# Reading a nanobody interface on a response regulator, mutation by mutation

The target was a response regulator, possibly just one domain of it: MLKAVILDANAVARNLLTSVLNNGGHEVVGDANLAPASLARVIRLKPQIVCIDIGETNEEGLAIIDQLRRELPKALLFLVSAKIDATILQAAQQRGVHGFIVKPFNSVAVLTSIRNTILRIAKQQRAAAQPPADTQDSAALDNSSAPDAV

The starting binder was a nanobody (VHH): DVQLVESGGGLVQAGGSLRLSCAASGFTDNILLMYWGRQAPGKGREWVSGILWDGGQTYYASSVKGRFTISRDNAKNTLYLQMNNLKPEDTALYYCATLTFGASPPSSLEQYWGQGTQVTVSS

Predicted structure:
């Protein structure tokens, strides 16, 4: 359904996740390590999903996330990690990561995470497209000024 | 609002077992992670075990791996921690916590905490 790319220094991890995504109805159009040429190639594939393991959560890895967010602003970005804790997840979210995939891979868990992230983003986009509920108005409905309820 | 209520703590002898529960309410499709942490008297908080709510993948601190098992009951929105082969160093206040997505994009992650349940392991 969606075009995906996988960025991970570990080739076994890339192969396993490729199989999970393809069997789950997504098309993996590329996979690579994190070298700059590999990033440029992945970006040119115009993927809709990016799964990236940056290894250690450090400035270099977070800068790659920033680049992907800038170069592929419409793509959904999933952080892949063998390690889970609140600090790592919060730092990645602050950089604009949309979802999370954890190692070792479980096909149901991975595909559920992707589906629920897509649904959450679509719900947020629908809400943002509606006019603000400025109607808390007091306005009582009589239209002046302050935002209020119906 | 997410509300978290822990239960199942108590006094147990070394080598014994306890099962902790965390009843969660106020859930929507916004939970990223639920986890157990612990805090021994006079020490900092220690991460113990967590579960990603989407798909149920689980993680453990090295100090508890092989002895503790995290699980959940989706129908009851309840998180469990089965603790086996308990040691005196497992003595702590055990608390349940969540990371949830905020309502507004870009969503921040918000953290919620229970009050905790005391586990005391005697030698």
């Amino acid at each position: 359904m969606l075009k995906a790319v996988i960025l991970d220094a570990n080739a076994v991890a890339r192969n396993l996740l490729t199989s999970v995504l393809n069997n789950g109805g997504h098309e993996v159009v590329g996979d690579a390590n994190l070298a700059p040429a590999s990033l440029a190639r992945v970006i040119r594939l115009k993927p809709q999903i990016v799964c990236i393991d940056i290894g250690e959560t450090n400035e270099e890895g977070l800068a790659i996330i920033d680049q992907l967010r800038r170069e592929l602003p419409k793509a959904l970005l999933f952080l892949v990690s063998a390690k889970i804790d609140a600090t790592i997840l919060q730092a990645a979210q602050q950089r604009g990561v949309h979802g999370f995939i954890v190692k070792p891979f479980n096909s149901v868990a991975v595909l559920t995470s992707i589906r629920n992230t897509i649904l959450r983003i679509a719900k947020q986009q629908r809400a943002a497209a509606q006019p603000p509920a400025d109607t808390q108005d007091s306005a009582a409905l009589d239209n002046s000024s302050a935002p209020d309820a119906v | 609002d997410v509300q978290l209520v822990e239960s199942g703590g108590g006094l147990v002898q070394a080598g014994g077992s306890l099962r902790l529960s965390c009843a969660a309410s106020g859930f929507t499709d916004n939970i990223l992670l639920m986890y157990w942490g612990r805090q021994a008297p006079g020490k900092g908080r220690e991460w113990v075990s967590g579960i990603l709510w989407d798909g149920g993948q689980t993680y453990y601190a090295s100090s508890v791996k092989g002895r503790f098992t995290i699980s959940r009951d989706n129908a009851k929105n309840t998180l469990y921690l089965q603790m086996n082969n308990l040691k005196p160093e497992d003595t702590a206040l055990y608390y349940c916590a969540t990371l949830t997505f905020g309502a507004s994009p870009p969503s921040s992650l918000e953290q919620y905490w229970g009050q905790g349940t005391q586990v005391t392991v005697s030698s």

The site of interest combined a loop and helix running from target A82 to Q93, a strand from F100 to V102 with H98 just before it, and a helical face from A109 to Q124. Numbering is sequential along each chain and follows no antibody scheme.

All structures and binding outcomes here were predicted by computer, and none was measured. Each variant was made from the best design so far, called the reference, and compared with it. The first reference was the starting nanobody, which could not be placed on the target with confidence.

## 1. L to N at position 99

This mutation exchanged a leucine in the binder's CDR3, with no established contacts, for a polar amide of similar size. The variant came out behind in the prediction. Its placement was also uncertain, so no contact could explain the result.

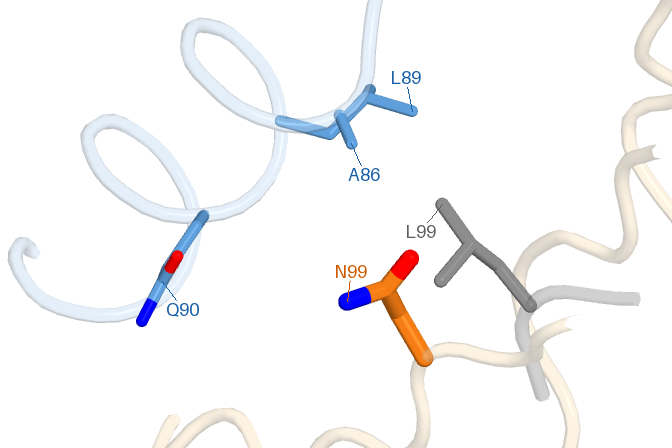
L to N at binder position 99, with the old side chain in gray, the new one in orange and target A86, L89 and Q90 in blue. Each close-up shows one of several predicted models, with close polar atoms joined by dashes; some don't hold up in repeat predictions, and the text doesn't count them.

## 2. L to Y at position 109

Another CDR3 leucine, its partners likewise unknown, became a larger, aromatic tyrosine. The prediction put this variant behind the reference. No reliable binding mode emerged to show why.

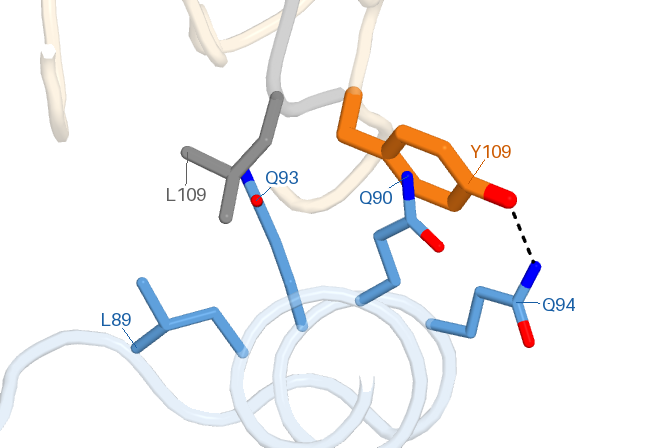
L to Y at binder position 109, beside target L89, Q90, Q93 and Q94.

## 3. Y to E at position 59

In CDR2, a tyrosine with no defined contacts yet gave way to a negatively charged glutamate. The variant fell behind in the prediction. Losing the ring may have removed a useful packing surface, but the complex was too uncertain to tell.

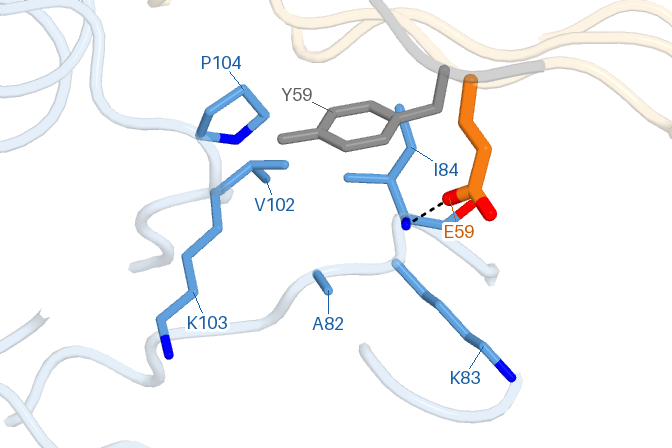
Y to E at binder position 59, with target A82 to I84 and V102 to P104.

## 4. D to P at position 54

Proline replaced a CDR2 aspartate whose partners were unresolved. This variant came out behind in the prediction, still without a dependable placement. Proline restricts the backbone and lacks an amide hydrogen, which may have suited the loop poorly.

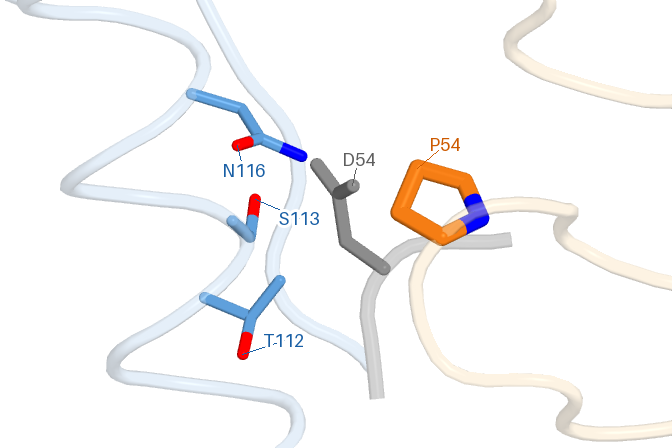
D to P at binder position 54, near target T112, S113 and N116.

## 5. S to N at position 107

A CDR3 serine, also without assigned contacts, became asparagine. The variant came out far ahead in the prediction and became the reference.

The nanobody now had a defined place on the target. Binder N107 hydrogen-bonded through its backbone to target Q93, and through its side chain to target R120 and Q124. Asparagine reaches farther than serine, and its amide offers both a donor and an acceptor, which probably suited this polar patch.

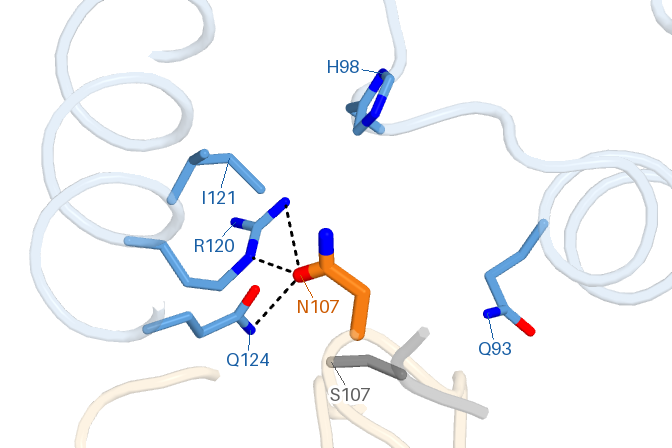
S to N at binder position 107, among target Q93, H98, R120, I121 and Q124.

## 6. G to L at position 55

Leucine replaced a CDR2 glycine that only grazed target A109. The result was behind the new reference in the prediction.

The leucine packed against target A109 and T112, and binder L109 gained a backbone hydrogen bond to target Q93. However, binder D54 lost its packing on target T112 and S113, and binder Q57 lost a hydrogen bond to the backbone of target P104. The added bulk seems to have displaced useful neighbors.

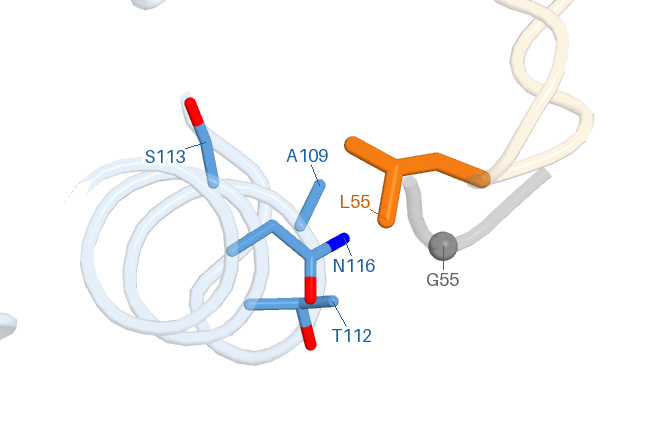
G to L at binder position 55, facing target A109, T112, S113 and N116.

## 7. Q to Y at position 111

Binder Q111, in CDR3, lightly brushed target A86 and Q90 before it was changed to tyrosine. The variant landed far behind in the prediction, and the nanobody lost its defined placement. A rigid ring may have been hard to accommodate at this edge of the interface.

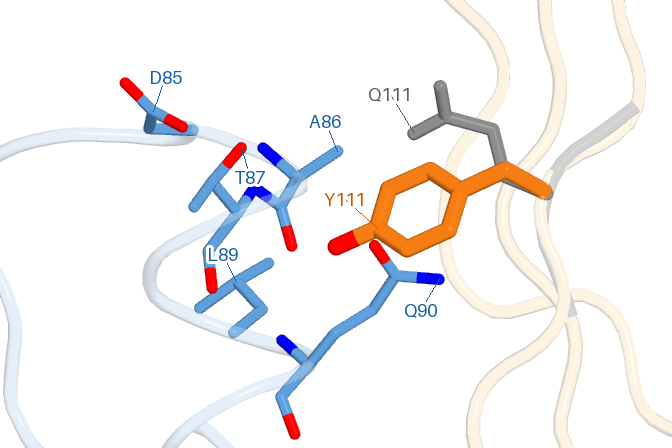
Q to Y at binder position 111, laid onto the reference pose beside target D85, A86, T87, L89 and Q90.

## 8. L to I at position 99

In the reference, binder L99 rested against target A86, L89 and Q90. Swapping it for its isomer, isoleucine, left the variant far behind in the prediction, with no trustworthy binding mode.

Isoleucine is similarly hydrophobic but branches closer to the backbone. Together with the earlier asparagine result, this suggested that both leucine's shape and its nonpolar character mattered against the target helix.

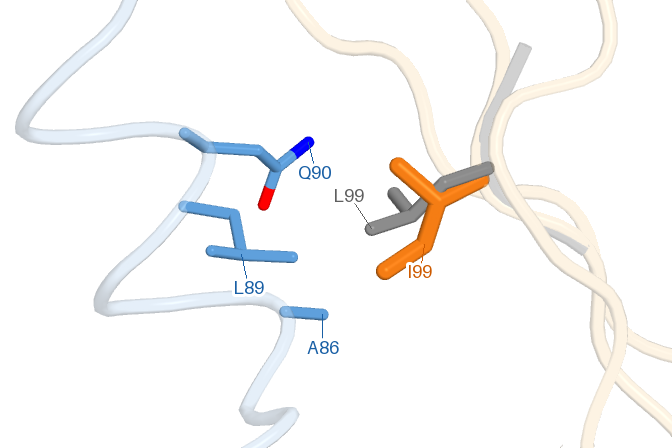
L to I at binder position 99, overlaid on the reference pose with target A86, L89 and Q90.

## 9. L to F at position 33

This mutation enlarged a CDR1 leucine that packed against target I84. The phenylalanine variant came out far behind in the prediction. Its position on the target became uncertain, perhaps because the ring did not fit a space that suited a compact aliphatic side chain.

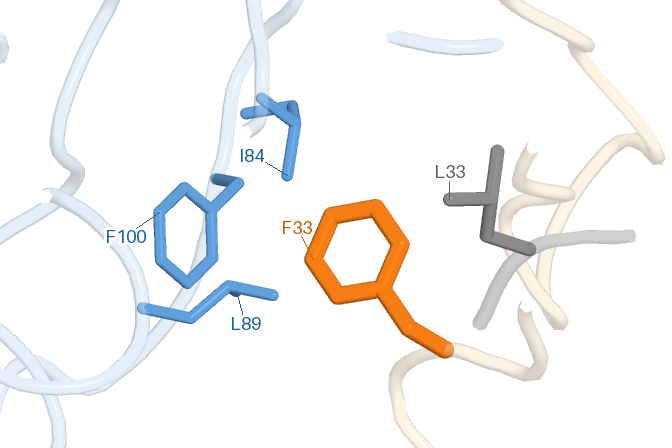
L to F at binder position 33, with target I84, L89 and F100.

## 10. N to L at position 107

Binder N107, hydrogen-bonded to target Q93, R120 and Q124, was changed to leucine. The prediction placed the variant far behind, and no convincing complex remained. Leucine is close to asparagine in size but its side chain cannot hydrogen-bond, so asparagine's advantage over serine probably involved polarity as well as reach.

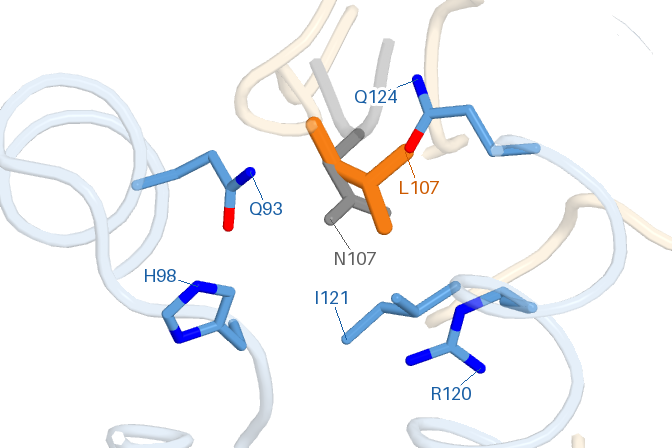
N to L at binder position 107, among target Q93, H98, R120, I121 and Q124.

## 11. Q to L at position 111

The glutamine that skimmed target A86 and Q90 was replaced here by leucine. This variant finished far behind in the prediction and could not be placed reliably. Since leucine is much smaller than tyrosine, bulk alone was an unlikely explanation for both results. Losing the flexible, polar amide may have mattered more.

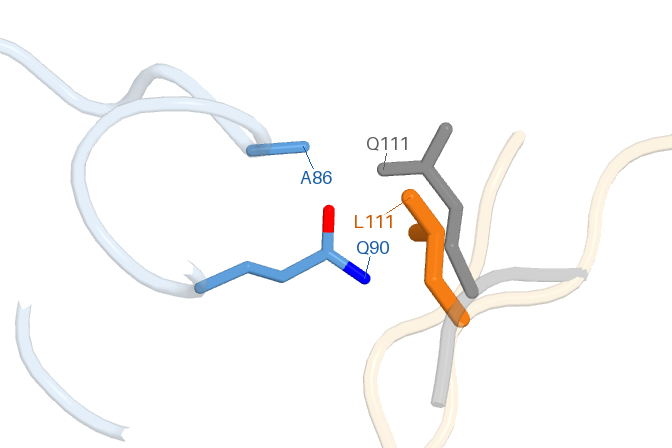
Q to L at binder position 111, superimposed on the reference pose near target A86 and Q90.

## 12. S to T at position 108

Binder S108 in CDR3 made only glancing contact with target Q93, and threonine added a methyl group while keeping a hydroxyl. The variant came out far behind in the prediction, without a settled placement. So faint a contact did not explain the loss, though branching near the backbone might have disturbed the loop beside binder N107.

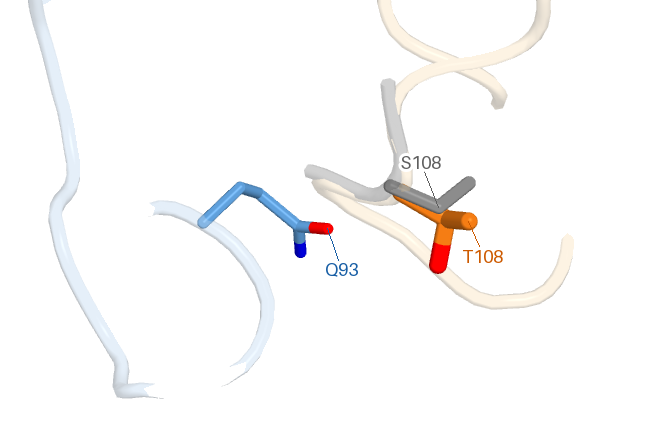
S to T at binder position 108, next to target Q93.

## 13. F to Q at position 101

Glutamine replaced a CDR3 phenylalanine that lay against target F100 and R120. In the prediction, the variant dropped far behind. The binding mode was no longer clear, plausibly because a flexible amide could not replace the flat surface that a ring offers to aromatic and arginine side chains.

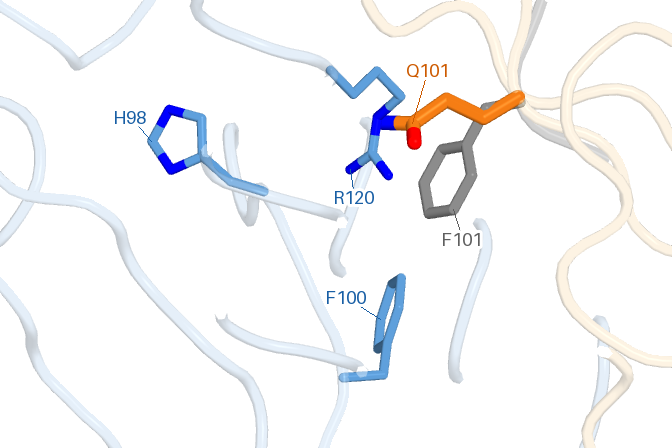
F to Q at binder position 101, laid onto the reference pose with target H98, F100 and R120.

## 14. Q to R at position 111

This mutation turned binder Q111, with its faint contacts to target A86 and Q90, into a positively charged arginine. The variant came out behind in the prediction.

Arginine packed against target A86 and hydrogen-bonded to target T87 and Q90, but binder N107 lost its hydrogen bond to target Q124. A flexible, polar side chain seemed better tolerated than tyrosine or leucine, yet its new contacts brought no net gain.

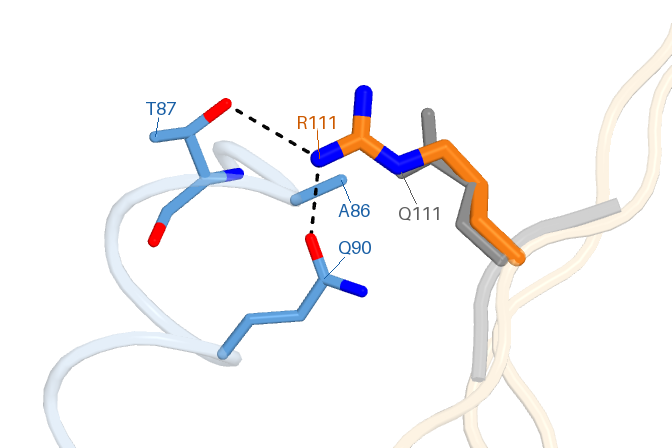
Q to R at binder position 111, beside target A86, T87 and Q90.

## 15. T to I at position 58

A CDR2 threonine with no consistent target contact became isoleucine, which is branched in the same place but nonpolar. The variant came out ahead in the prediction and took over as the reference, carrying both I58 and N107.

The isoleucine only brushed target V102, but the nanobody shifted. Binder L33 moved its packing from target I84 to L89, and framework W47 gained packing on target D85. Binder D54 gained a hydrogen bond to target S113 while losing one to N116, along with its packing on T112. The benefit probably came indirectly, through this repositioning.

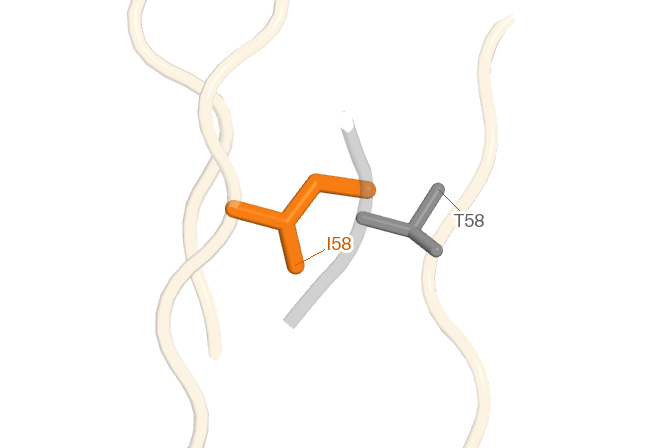
T to I at binder position 58, with no target residue near enough to be drawn.

## 16. L to H at position 33

Binder L33, now resting against target L89, was changed to histidine. The prediction put the variant far behind the reference.

Histidine kept that contact, and binder L52 also packed on target L89, while binder Y59 lost its packing on target K83. These changes hardly accounted for so large a drop. As with phenylalanine, a flat ring may have matched the hydrophobic patch less well than leucine, with polarity a possible further cost.

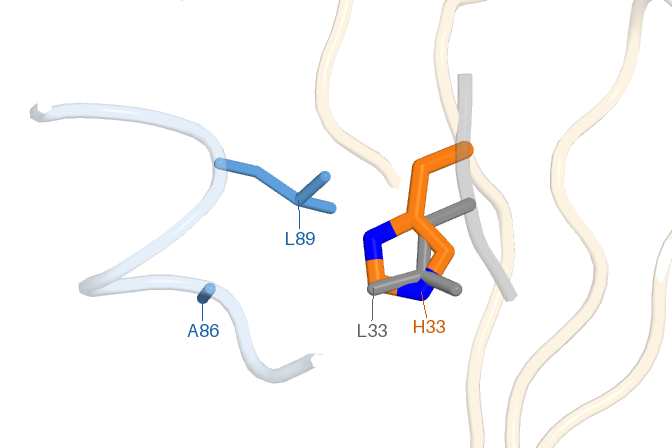
L to H at binder position 33, near target A86 and L89.

## 17. F to Y at position 101

Binder F101 packed against target R120 in the reference, and tyrosine added a hydroxyl to its ring. The variant came out ahead in the prediction and became the reference.

Tyrosine preserved the packing and also hydrogen-bonded to target R120. Elsewhere, binder L52 gained packing on target I84, binder Y35 lost its packing on target A86, and binder N107 lost its bond to target Q124. Given the glutamine result, a polar group here appeared to help provided the ring stayed.

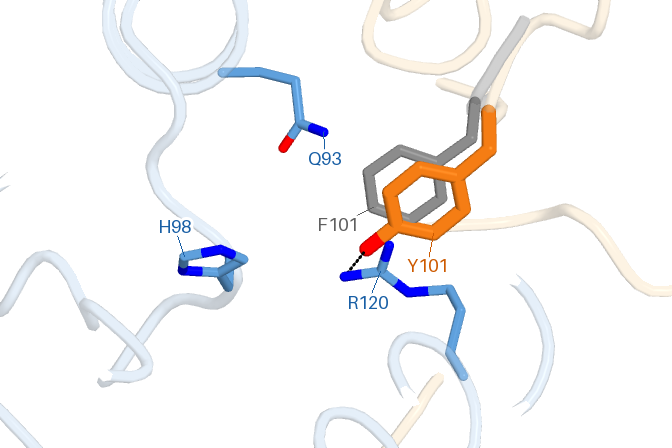
F to Y at binder position 101, with the previous binder laid onto the new pose beside target Q93, H98 and R120.

## The resulting design

The best design overall had this sequence: DVQLVESGGGLVQAGGSLRLSCAASGFTDNILLMYWGRQAPGKGREWVSGILWDGGQIYYASSVKGRFTISRDNAKNTLYLQMNNLKPEDTALYYCATLTYGASPPNSLEQYWGQGTQVTVSS

It combined S to N at position 107, T to I at position 58 and F to Y at position 101. It came out far ahead of the starting nanobody in the prediction, with a confidently modelled interface.

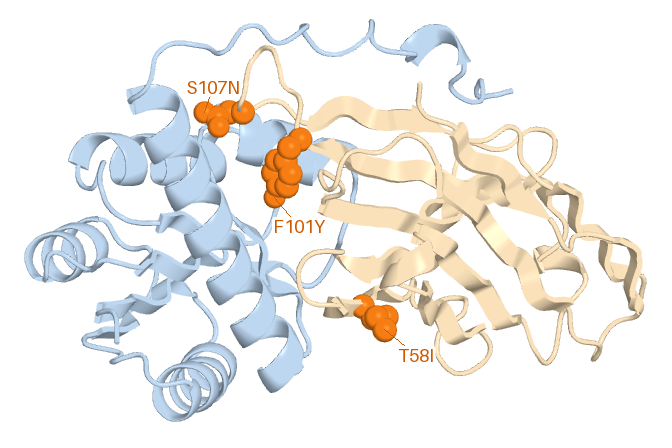
The whole final complex, with the target in pale blue, the binder in pale orange and the side chains that differ from the start as orange spheres.

## What this target wants from a binder

The predictions favored hydrophobic packing across the target's loop, strand and the helix around L89. Binder L99 and L109 lay against target L89 and Q90, while binder L33, W47, L52 and Y59 gathered around target I84. Binder L32 and L52 covered target F100. Leucine beat every replacement tried at positions 33, 99 and 109.

Around that core, the predictions favored hydrogen bonding. Binder D54, Q57 and the backbone of G55 bonded to target S113, and Q57 also reached the backbone of target F100 and V102. At binder position 101, an aromatic ring with a hydroxyl suited target R120. Position 107 favored asparagine, although only its backbone bond to target Q93 persisted in the final model. Isoleucine was preferred to threonine at position 58 despite little direct contact.

The changes to avoid, by these predictions, were rings at binder position 33, proline at 54, bulk at 55, glutamate at 59 and branching near the backbone at 99 or 108. Even the lightly engaged Q111 was best left as glutamine, and at both 55 and 111, adding local contacts did not improve predicted binding.